# Antibody variants against a Spongiibacter HIT domain protein

The target is a HIT domain-containing protein from Spongiibacter: MSDCIFCQIVAGQLPCHEVYRDDQLLCFMDIAPASNGHCLIIPHEHHDDIFTMSDTLLAAVNQFAGRLAPILKAHCQADGIGVHQLNGAAAGQTVFHYHMHLIPAYPGQSIQIHGRAQGDPQQLADNATALREALATGN

The starting binder is an antibody Fv with a heavy chain (HC) and a light chain (LC): VH: QITLKESGPTLVKPTQTLTLTCTFSGFSLSKVGVGVSWIRQPPGKALEWLASIFFKDINSNNPSLKSRLTVTKDTSKNQVVLTMTNMDPVDTATYYCARTEEKRNAGLGFDVWGQGTLVTVSS VL: DIQMTQSPSSLSTSVGDRVTITCRASQGIDNFVAWYQQKPGKAPKLLIYAASSLQSGVASRFSGSGSGTDFTFTISSLQPEDVATYFCQQVYKGTMTFGQGTKLEIK

Folding the sequences together gives this model.
Amino acid sequence: MSDCIFCQIVAGQLPCHEVYRDDQLLCFMDIAPASNGHCLIIPHEHHDDIFTMSDTLLAAVNQFAGRLAPILKAHCQADGIGVHQLNGAAAGQTVFHYHMHLIPAYPGQSIQIHGRAQGDPQQLADNATALREALATGN
Amino acid sequence: QITLKESGPTLVKPTQTLTLTCTFSGFSLSKVGVGVSWIRQPPGKALEWLASIFFKDINSNNPSLKSRLTVTKDTSKNQVVLTMTNMDPVDTATYYCARTEEKRNAGLGFDVWGQGTLVTVSS
Amino acid sequence: DIQMTQSPSSLSTSVGDRVTITCRASQGIDNFVAWYQQKPGKAPKLLIYAASSLQSGVASRFSGSGSGTDFTFTISSLQPEDVATYFCQQVYKGTMTFGQGTKLEIK
């Protein structure tokens, strides 16, 4: 059995606020968001970090990020979308399953990577629903 | 149509190991987001979750029973097996298997249940 | 360890009445709550998941609400076939704990 929290979410053993799922990827809301609308994109396959990801899987993650980012920006009325990943404990990685953050950004607001408060459950659920619906209309 | 059915002994002596088999049809454990769970209910009492098994053998056990429980699967036979060691009369209950499905928007639910099997633990 | 405290433990009311059952979690569990109906001698049936989402094929008189620690299950107009025991369940972070149940009777 894997002790990886993200593997458990992929398998369906742990719940999440799902935004998108296909054969390779899962996207869901971070429950301790750095800003409203903070999402995570993960592969179904377990890779600790970028160093074992295939070119094909990296391409899939980045292509989906490019599709989601404008939708997320519009939904959150953000001025930009921060795309972040940390690969290895020395870089600040704390969950060892490759993941990409999409974080709505606003002028004059810094993004807190550590010590984030838990998000409002209703807002997380509403965000996931809105983003999922926008993705389904094929923008 | 999705079905699950529990099978195994209905009478077990204290200290023995219980082995129950859940045979299911109409779905596959090869799919992401689908699992089989074991739940028990002592007569007249609340439901108690025991263990679950998912895609790629991702599994979890009730922490209060963790050392006593093993769950395995055989996807070619559509079967999940629960093993529970060191049975005691307090373990007398109806044992169910159920499909666990992750719902879109983060819900987990036991959406299809077997009929259950009563297991009595006594001398 | 997350406890689910369900109230009331039993309830007797009339056909057509509004029924309310509550669950309180011992810690915040987001909206990761399910509600089940169990008739005597039968396996439980899933009614509500994610605190407020109605399972397919379930009558619209059943509903759920709440988030965090406080959750409510409602039958808007009680029908004779709703006589059962009702359970809440948390599914937060890999453990699954049921409430002790609410036995619902008519009159």

The site centres on target residues Cys7 to Glu18, where a helix runs into a loop. Ser2, Arg21, His44, Pro121 and Arg132 lie around this stretch. Numbering is sequential along each chain, and binder residues carry the label HC or LC.

Every structure and binding outcome described here is computed rather than measured. Each variant is built on and compared with the reference, the best design so far.

## Serine in place of HC Glu102

The starting design has no reliable placement on the target, so the contacts of HC Glu102, in CDR-H3, are unknown. With serine, predicted binding is much stronger, and this variant becomes the reference. The serine only grazes target Gly12 and Arg21, which suggests that the gain comes from removing a long, charged side chain.

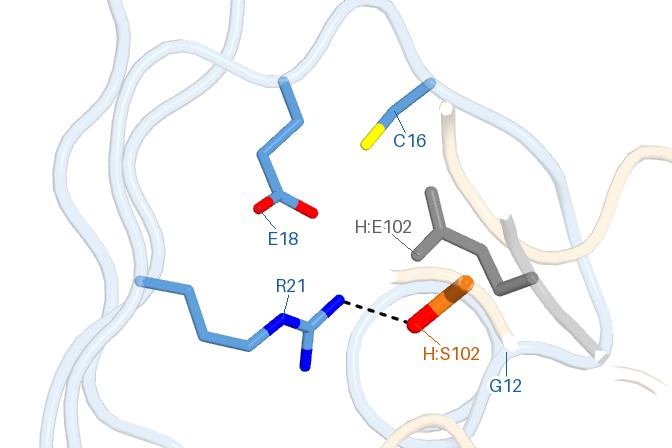
HC Glu102 (gray) becomes serine (orange) near target Gly12, Cys16, Glu18 and Arg21 (blue). Only one of the repeated predictions is pictured each time, with dashes for its possible hydrogen bonds; the text follows the consensus of the predictions, so the two can differ.

## Asparagine in place of HC Lys56, phenylalanine in place of LC Val91

HC Lys56, in CDR-H2, makes no consistent contact, while LC Val91, in CDR-L3, brushes target Pro15. Predicted binding is much weaker. No reliable complex emerges; the ring may crowd the target loop, but either edit could be responsible.

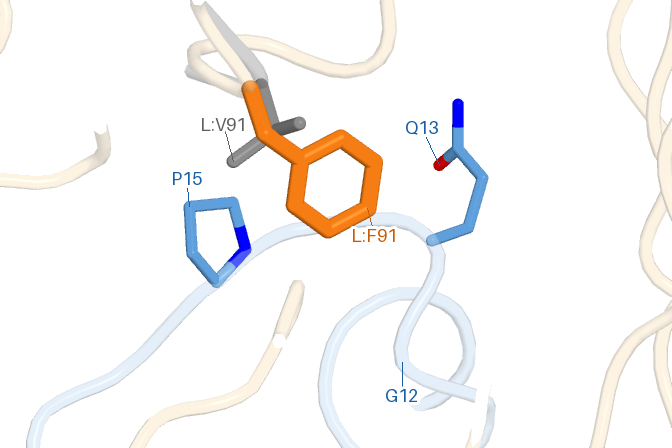
LC Val91 becomes phenylalanine, with target Gly12, Gln13 and Pro15.

## Methionine in place of HC Phe54

This CDR-H2 ring rests against target Ala11, Gly12 and Gln13. The edit gives weaker predicted binding. Methionine keeps the latter two contacts but loses Ala11, probably because a flexible chain covers the end of the helix less well than a flat ring.

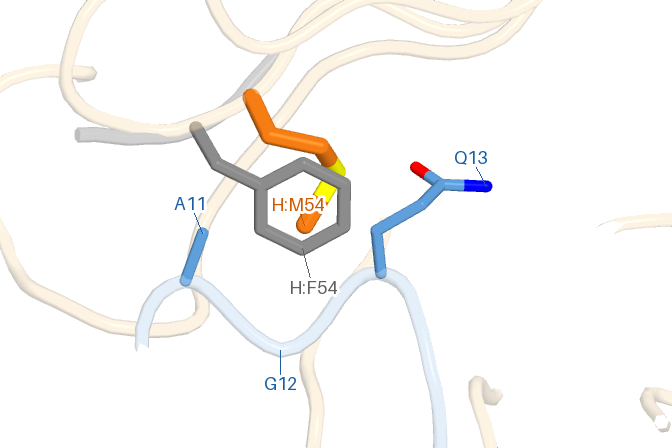
HC Phe54 becomes methionine beside target Ala11, Gly12 and Gln13.

## Aspartate in place of HC Asn59

HC Asn59, in CDR-H2, lightly touches target Gln13. Predicted binding is essentially unchanged, and the reference stays. Aspartate grazes target Met1 instead, trading one marginal contact for another.

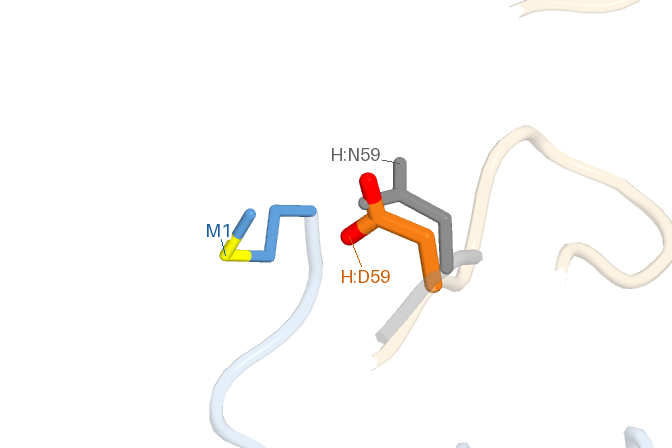
HC Asn59 becomes aspartate near target Met1.

## Tyrosines in place of HC Phe54 and HC Asn105, methionine in place of LC Asp30

HC Phe54 covers target Ala11 to Gln13, and HC Asn105, in CDR-H3, skims Cys16 and Arg132. LC Asp30, in CDR-L1, hydrogen-bonds to target His17 and lies against it and Pro121. Together the edits make predicted binding much weaker, leaving no dependable pose. Methionine cannot reproduce the aspartate's hydrogen bond, a plausible cause that this variant does not isolate.

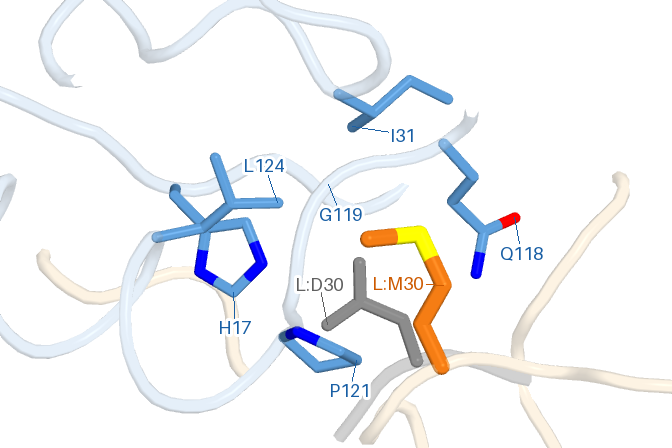
LC Asp30 becomes methionine, with target His17 and Pro121.

## Arginine in place of HC Asn59

The asparagine has only its glancing contact with target Gln13. Arginine leaves predicted binding about the same and is not kept. It finds no lasting partner, although HC Ile58 now meets target Ser2. Tolerance of either charge suggests that this side chain matters little.

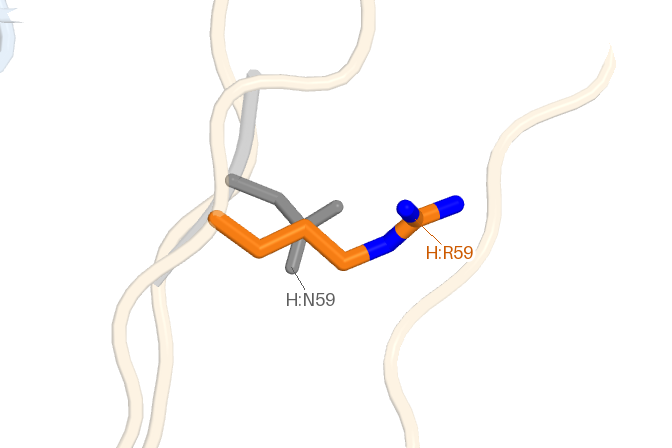
HC Asn59 becomes arginine, with no target residue close enough to draw.

## Tyrosine in place of HC Phe54, methionine in place of HC Ile58, leucine in place of HC Ala106

In CDR-H2, HC Phe54 covers target Ala11 to Gln13, and HC Ile58 contacts Cys7, Ala11 and Gln13. HC Ala106, in CDR-H3, just reaches target Pro15 and Cys16. Predicted binding holds level, so the reference stands.

Tyrosine preserves the ring's contacts, methionine lies against target Cys7, Gln8 and Ala11, and leucine meets Cys16. The HC Asn59 backbone gains a hydrogen bond to target Gln13. The rearranged contacts appear to offer no net advantage.

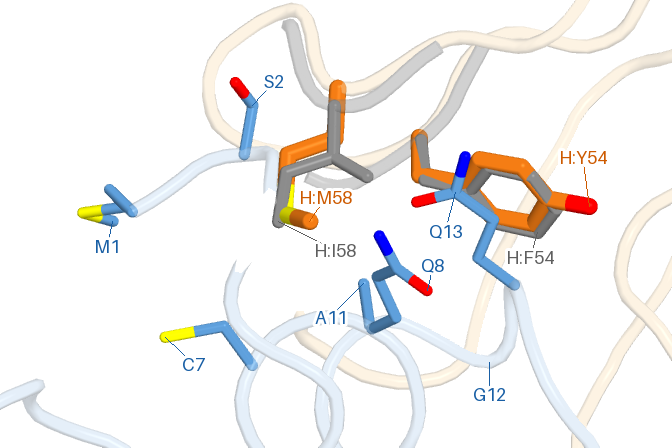
HC Ile58 becomes methionine and HC Phe54 tyrosine, near target Cys7, Gln8, Ala11 and Gln13.

## Methionine in place of HC Ala106, tyrosine in place of LC Asp30, isoleucine in place of LC Gly94

HC Ala106 brushes target Pro15 and Cys16, LC Asp30 bonds to His17, and LC Gly94, in CDR-L3, skims Gln13 and Leu14. The result is much weaker predicted binding, with no trustworthy placement. Every edit adds bulk, so crowding or loss of the aspartate's bond could explain it.

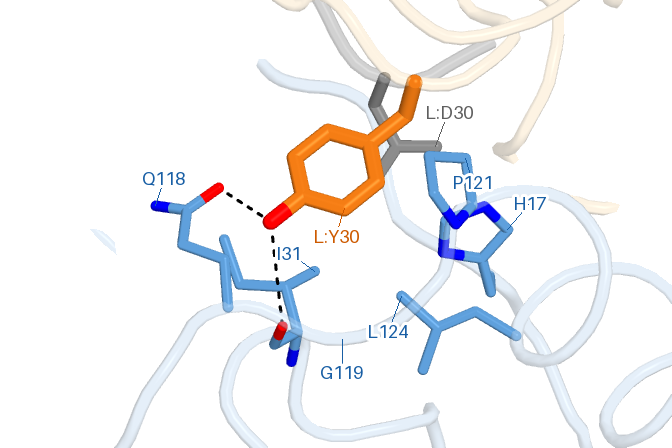
LC Asp30 becomes tyrosine, with target His17 and Pro121.

## Asparagine in place of HC Phe54, glutamine in place of LC Asn31

HC Phe54 sits on target Ala11 to Gln13, while LC Asn31, in CDR-L1, grazes His17, Pro121 and Ala125. Predicted binding becomes far weaker, and the pose is uncertain. Loss of the ring is a likely cause, consistent with the methionine variant at that position, though the LC edit may contribute.

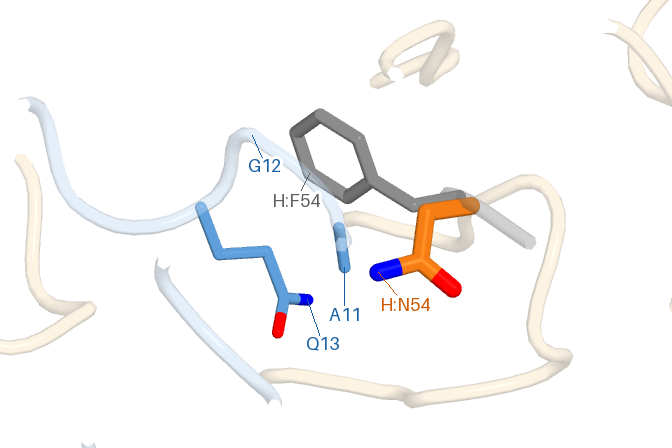
HC Phe54 becomes asparagine, with target Ala11, Gly12 and Gln13.

## Tyrosine in place of HC Phe54, aspartate in place of LC Lys93, tryptophan in place of LC Met96

HC Phe54 covers target Ala11 to Gln13. In CDR-L3, LC Lys93 just reaches target Leu14 and LC Met96 has no regular partner. Predicted binding is stronger, and all three edits enter the reference.

Tyrosine keeps the packing and hydrogen-bonds to target Gln13. Tryptophan rests on that glutamine and bonds to its backbone, while aspartate still only brushes Leu14. Elsewhere, HC Phe55 meets target Val10, and the backbones of HC Asn59 and HC Ala106 bond to target Ser2 and Cys16, respectively. Fuller engagement of Gln13 may help, but no single edit can take the credit.

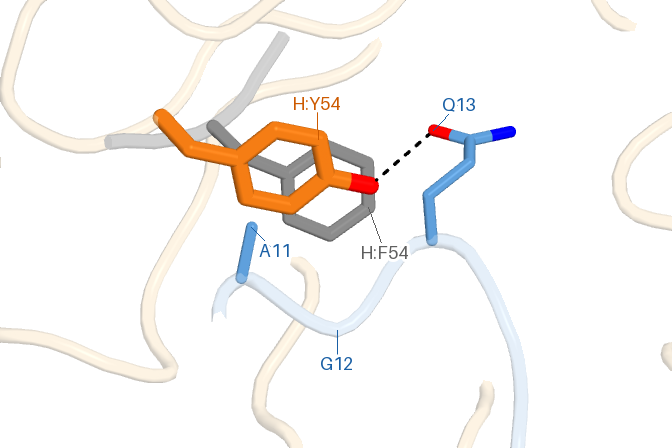
HC Phe54 becomes tyrosine beside target Ala11, Gly12 and Gln13.

## Serine in place of HC Thr100, glycine in place of HC Ala106

In CDR-H3, HC Thr100 grazes target Gly12, and HC Ala106 shares a backbone hydrogen bond with Cys16. This pair yields much stronger predicted binding and is carried forward.

Serine makes no steady contact, and glycine keeps the bond. The HC Asn105 backbone now pairs with that of target Glu18, and HC Ile58 contacts Cys7. HC Ser60 switches from packing against target Gln13 to hydrogen-bonding with it, as HC Tyr54 loses its own bond there. HC Arg104 no longer sits near the like charge of target Arg132. The smaller residues may let CDR-H3 settle along the target backbone, although their effects cannot be separated.

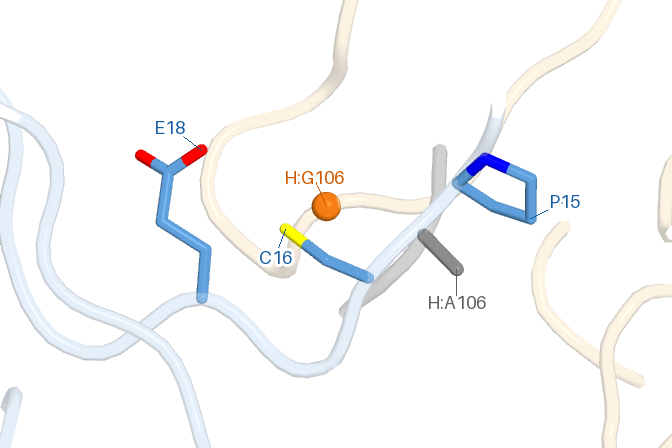
HC Ala106 becomes glycine near target Pro15, Cys16 and Glu18.

## Arginine in place of HC Gly33, alanine in place of HC Ser102, leucine in place of HC Gly106

HC Gly33, in CDR-H1, bonds backbone to backbone with target Val10 and Ala11, as HC Gly106 does with Cys16. HC Ser102 skims target Ile9, Gly12 and Arg21. Predicted binding is far weaker.

Arginine retains the backbone bonds, adds hydrogen bonds to target Ile9 and Leu14, and forms a salt bridge with Glu18, but presses against the positively charged Arg21. The alanine backbone bonds to Arg21. Leucine meets target Arg132 and gives up the Cys16 bond, and the bonds from HC Asn105 and HC Ser60 also vanish. Disturbed CDR-H3 pairing probably outweighs the new contacts.

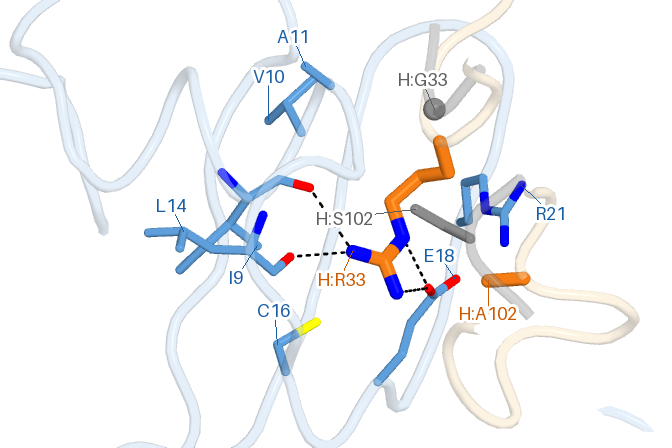
HC Gly33 becomes arginine and HC Ser102 alanine, near target Val10, Glu18 and Arg21.

## Aspartate in place of HC Tyr54, valine in place of HC Ile58, tyrosine in place of HC Gly106

HC Tyr54 covers target Ala11 to Gln13, HC Ile58 contacts Ser2, Cys7 and Ala11, and HC Gly106 pairs with Cys16. These edits leave predicted binding much weaker, without a reliable complex. Reduced CDR-H2 packing and added CDR-H3 bulk are both plausible causes.

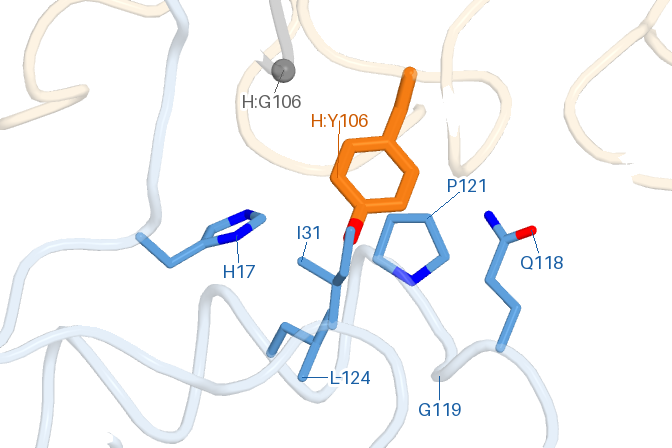
HC Gly106 becomes tyrosine, with the old binder laid onto the new pose and target His17, Ile31 and Pro121 drawn.

## Phenylalanine in place of HC Ser102, glycine in place of LC Asp30

HC Ser102 lightly touches target Ile9, Gly12 and Arg21, while LC Asp30 engages His17 and Pro121. Much weaker predicted binding follows, and the placement is uncertain. The ring may be too large for its space, and glycine has no side chain to bond with His17.

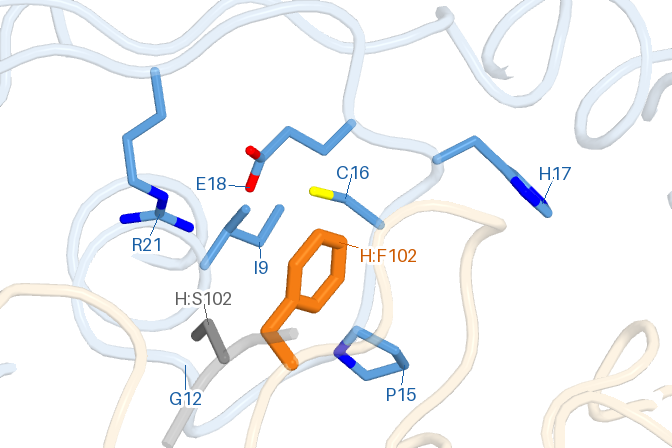
HC Ser102 becomes phenylalanine, with target Ile9, Gly12 and Arg21.

## Phenylalanine in place of HC Tyr54, tyrosine in place of HC Phe55

HC Tyr54 rests on target Ala11 to Gln13, and HC Phe55 on Val10 and Ala11. Predicted binding hardly changes, and the reference is retained. Both rings keep their partners, and LC Trp96 gains packing against target Gln13. The rings seem to matter more than the position of the hydroxyl.

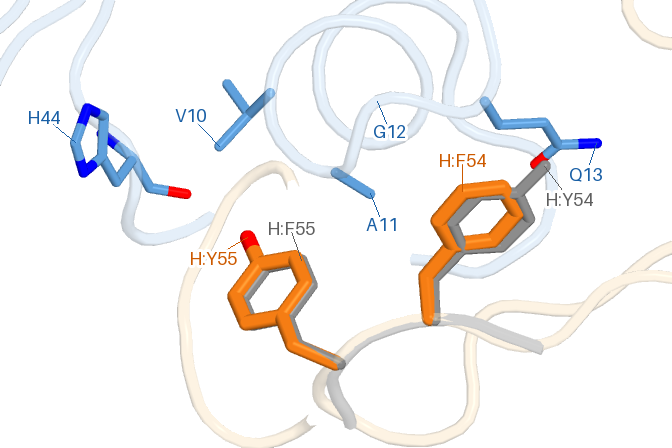
HC Tyr54 becomes phenylalanine and HC Phe55 tyrosine, near target Val10 to Gln13 and His44.

## The overall best design

The best variant combines HC Tyr54, Ser100, Ser102 and Gly106 with LC Asp93 and Trp96. Its interface is confidently modelled, and predicted binding is much stronger than at the start.

Its sequence is: VH: QITLKESGPTLVKPTQTLTLTCTFSGFSLSKVGVGVSWIRQPPGKALEWLASIYFKDINSNNPSLKSRLTVTKDTSKNQVVLTMTNMDPVDTATYYCARSESKRNGGLGFDVWGQGTLVTVSS VL: DIQMTQSPSSLSTSVGDRVTITCRASQGIDNFVAWYQQKPGKAPKLLIYAASSLQSGVASRFSGSGSGTDFTFTISSLQPEDVATYFCQQVYDGTWTFGQGTKLEIK

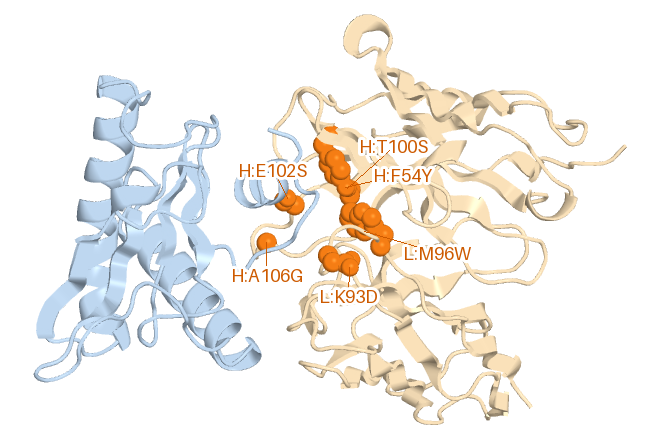
The whole complex, with the target pale blue, the binder pale orange and side chains that differ from the start as orange spheres.

## What this target wants from a binder

The predictions favor backbone pairing: HC Gly33 with target Val10 and Ala11, HC Gly106 with Cys16, and HC Asn105 with Glu18. They also favor small CDR-H3 residues, namely HC Ser102 and, as a pair, HC Ser100 and Gly106.

Aromatic rings at HC 54 and 55 suit target Val10 to Gln13. Nonpolar HC Val32, Ile58 and Leu108 extend the packing, and LC Phe32 covers target Pro15 to His17. Short polar side chains supply hydrogen bonds, from LC Asp30 to target His17 and from HC Ser60 to Gln13.

The predictions argue against losing the ring at HC 54 or placing a long or bulky residue at HC 102. Replacing LC Asp30 or enlarging HC Gly33 or Gly106 also looks unfavorable, although that evidence comes only from combined edits.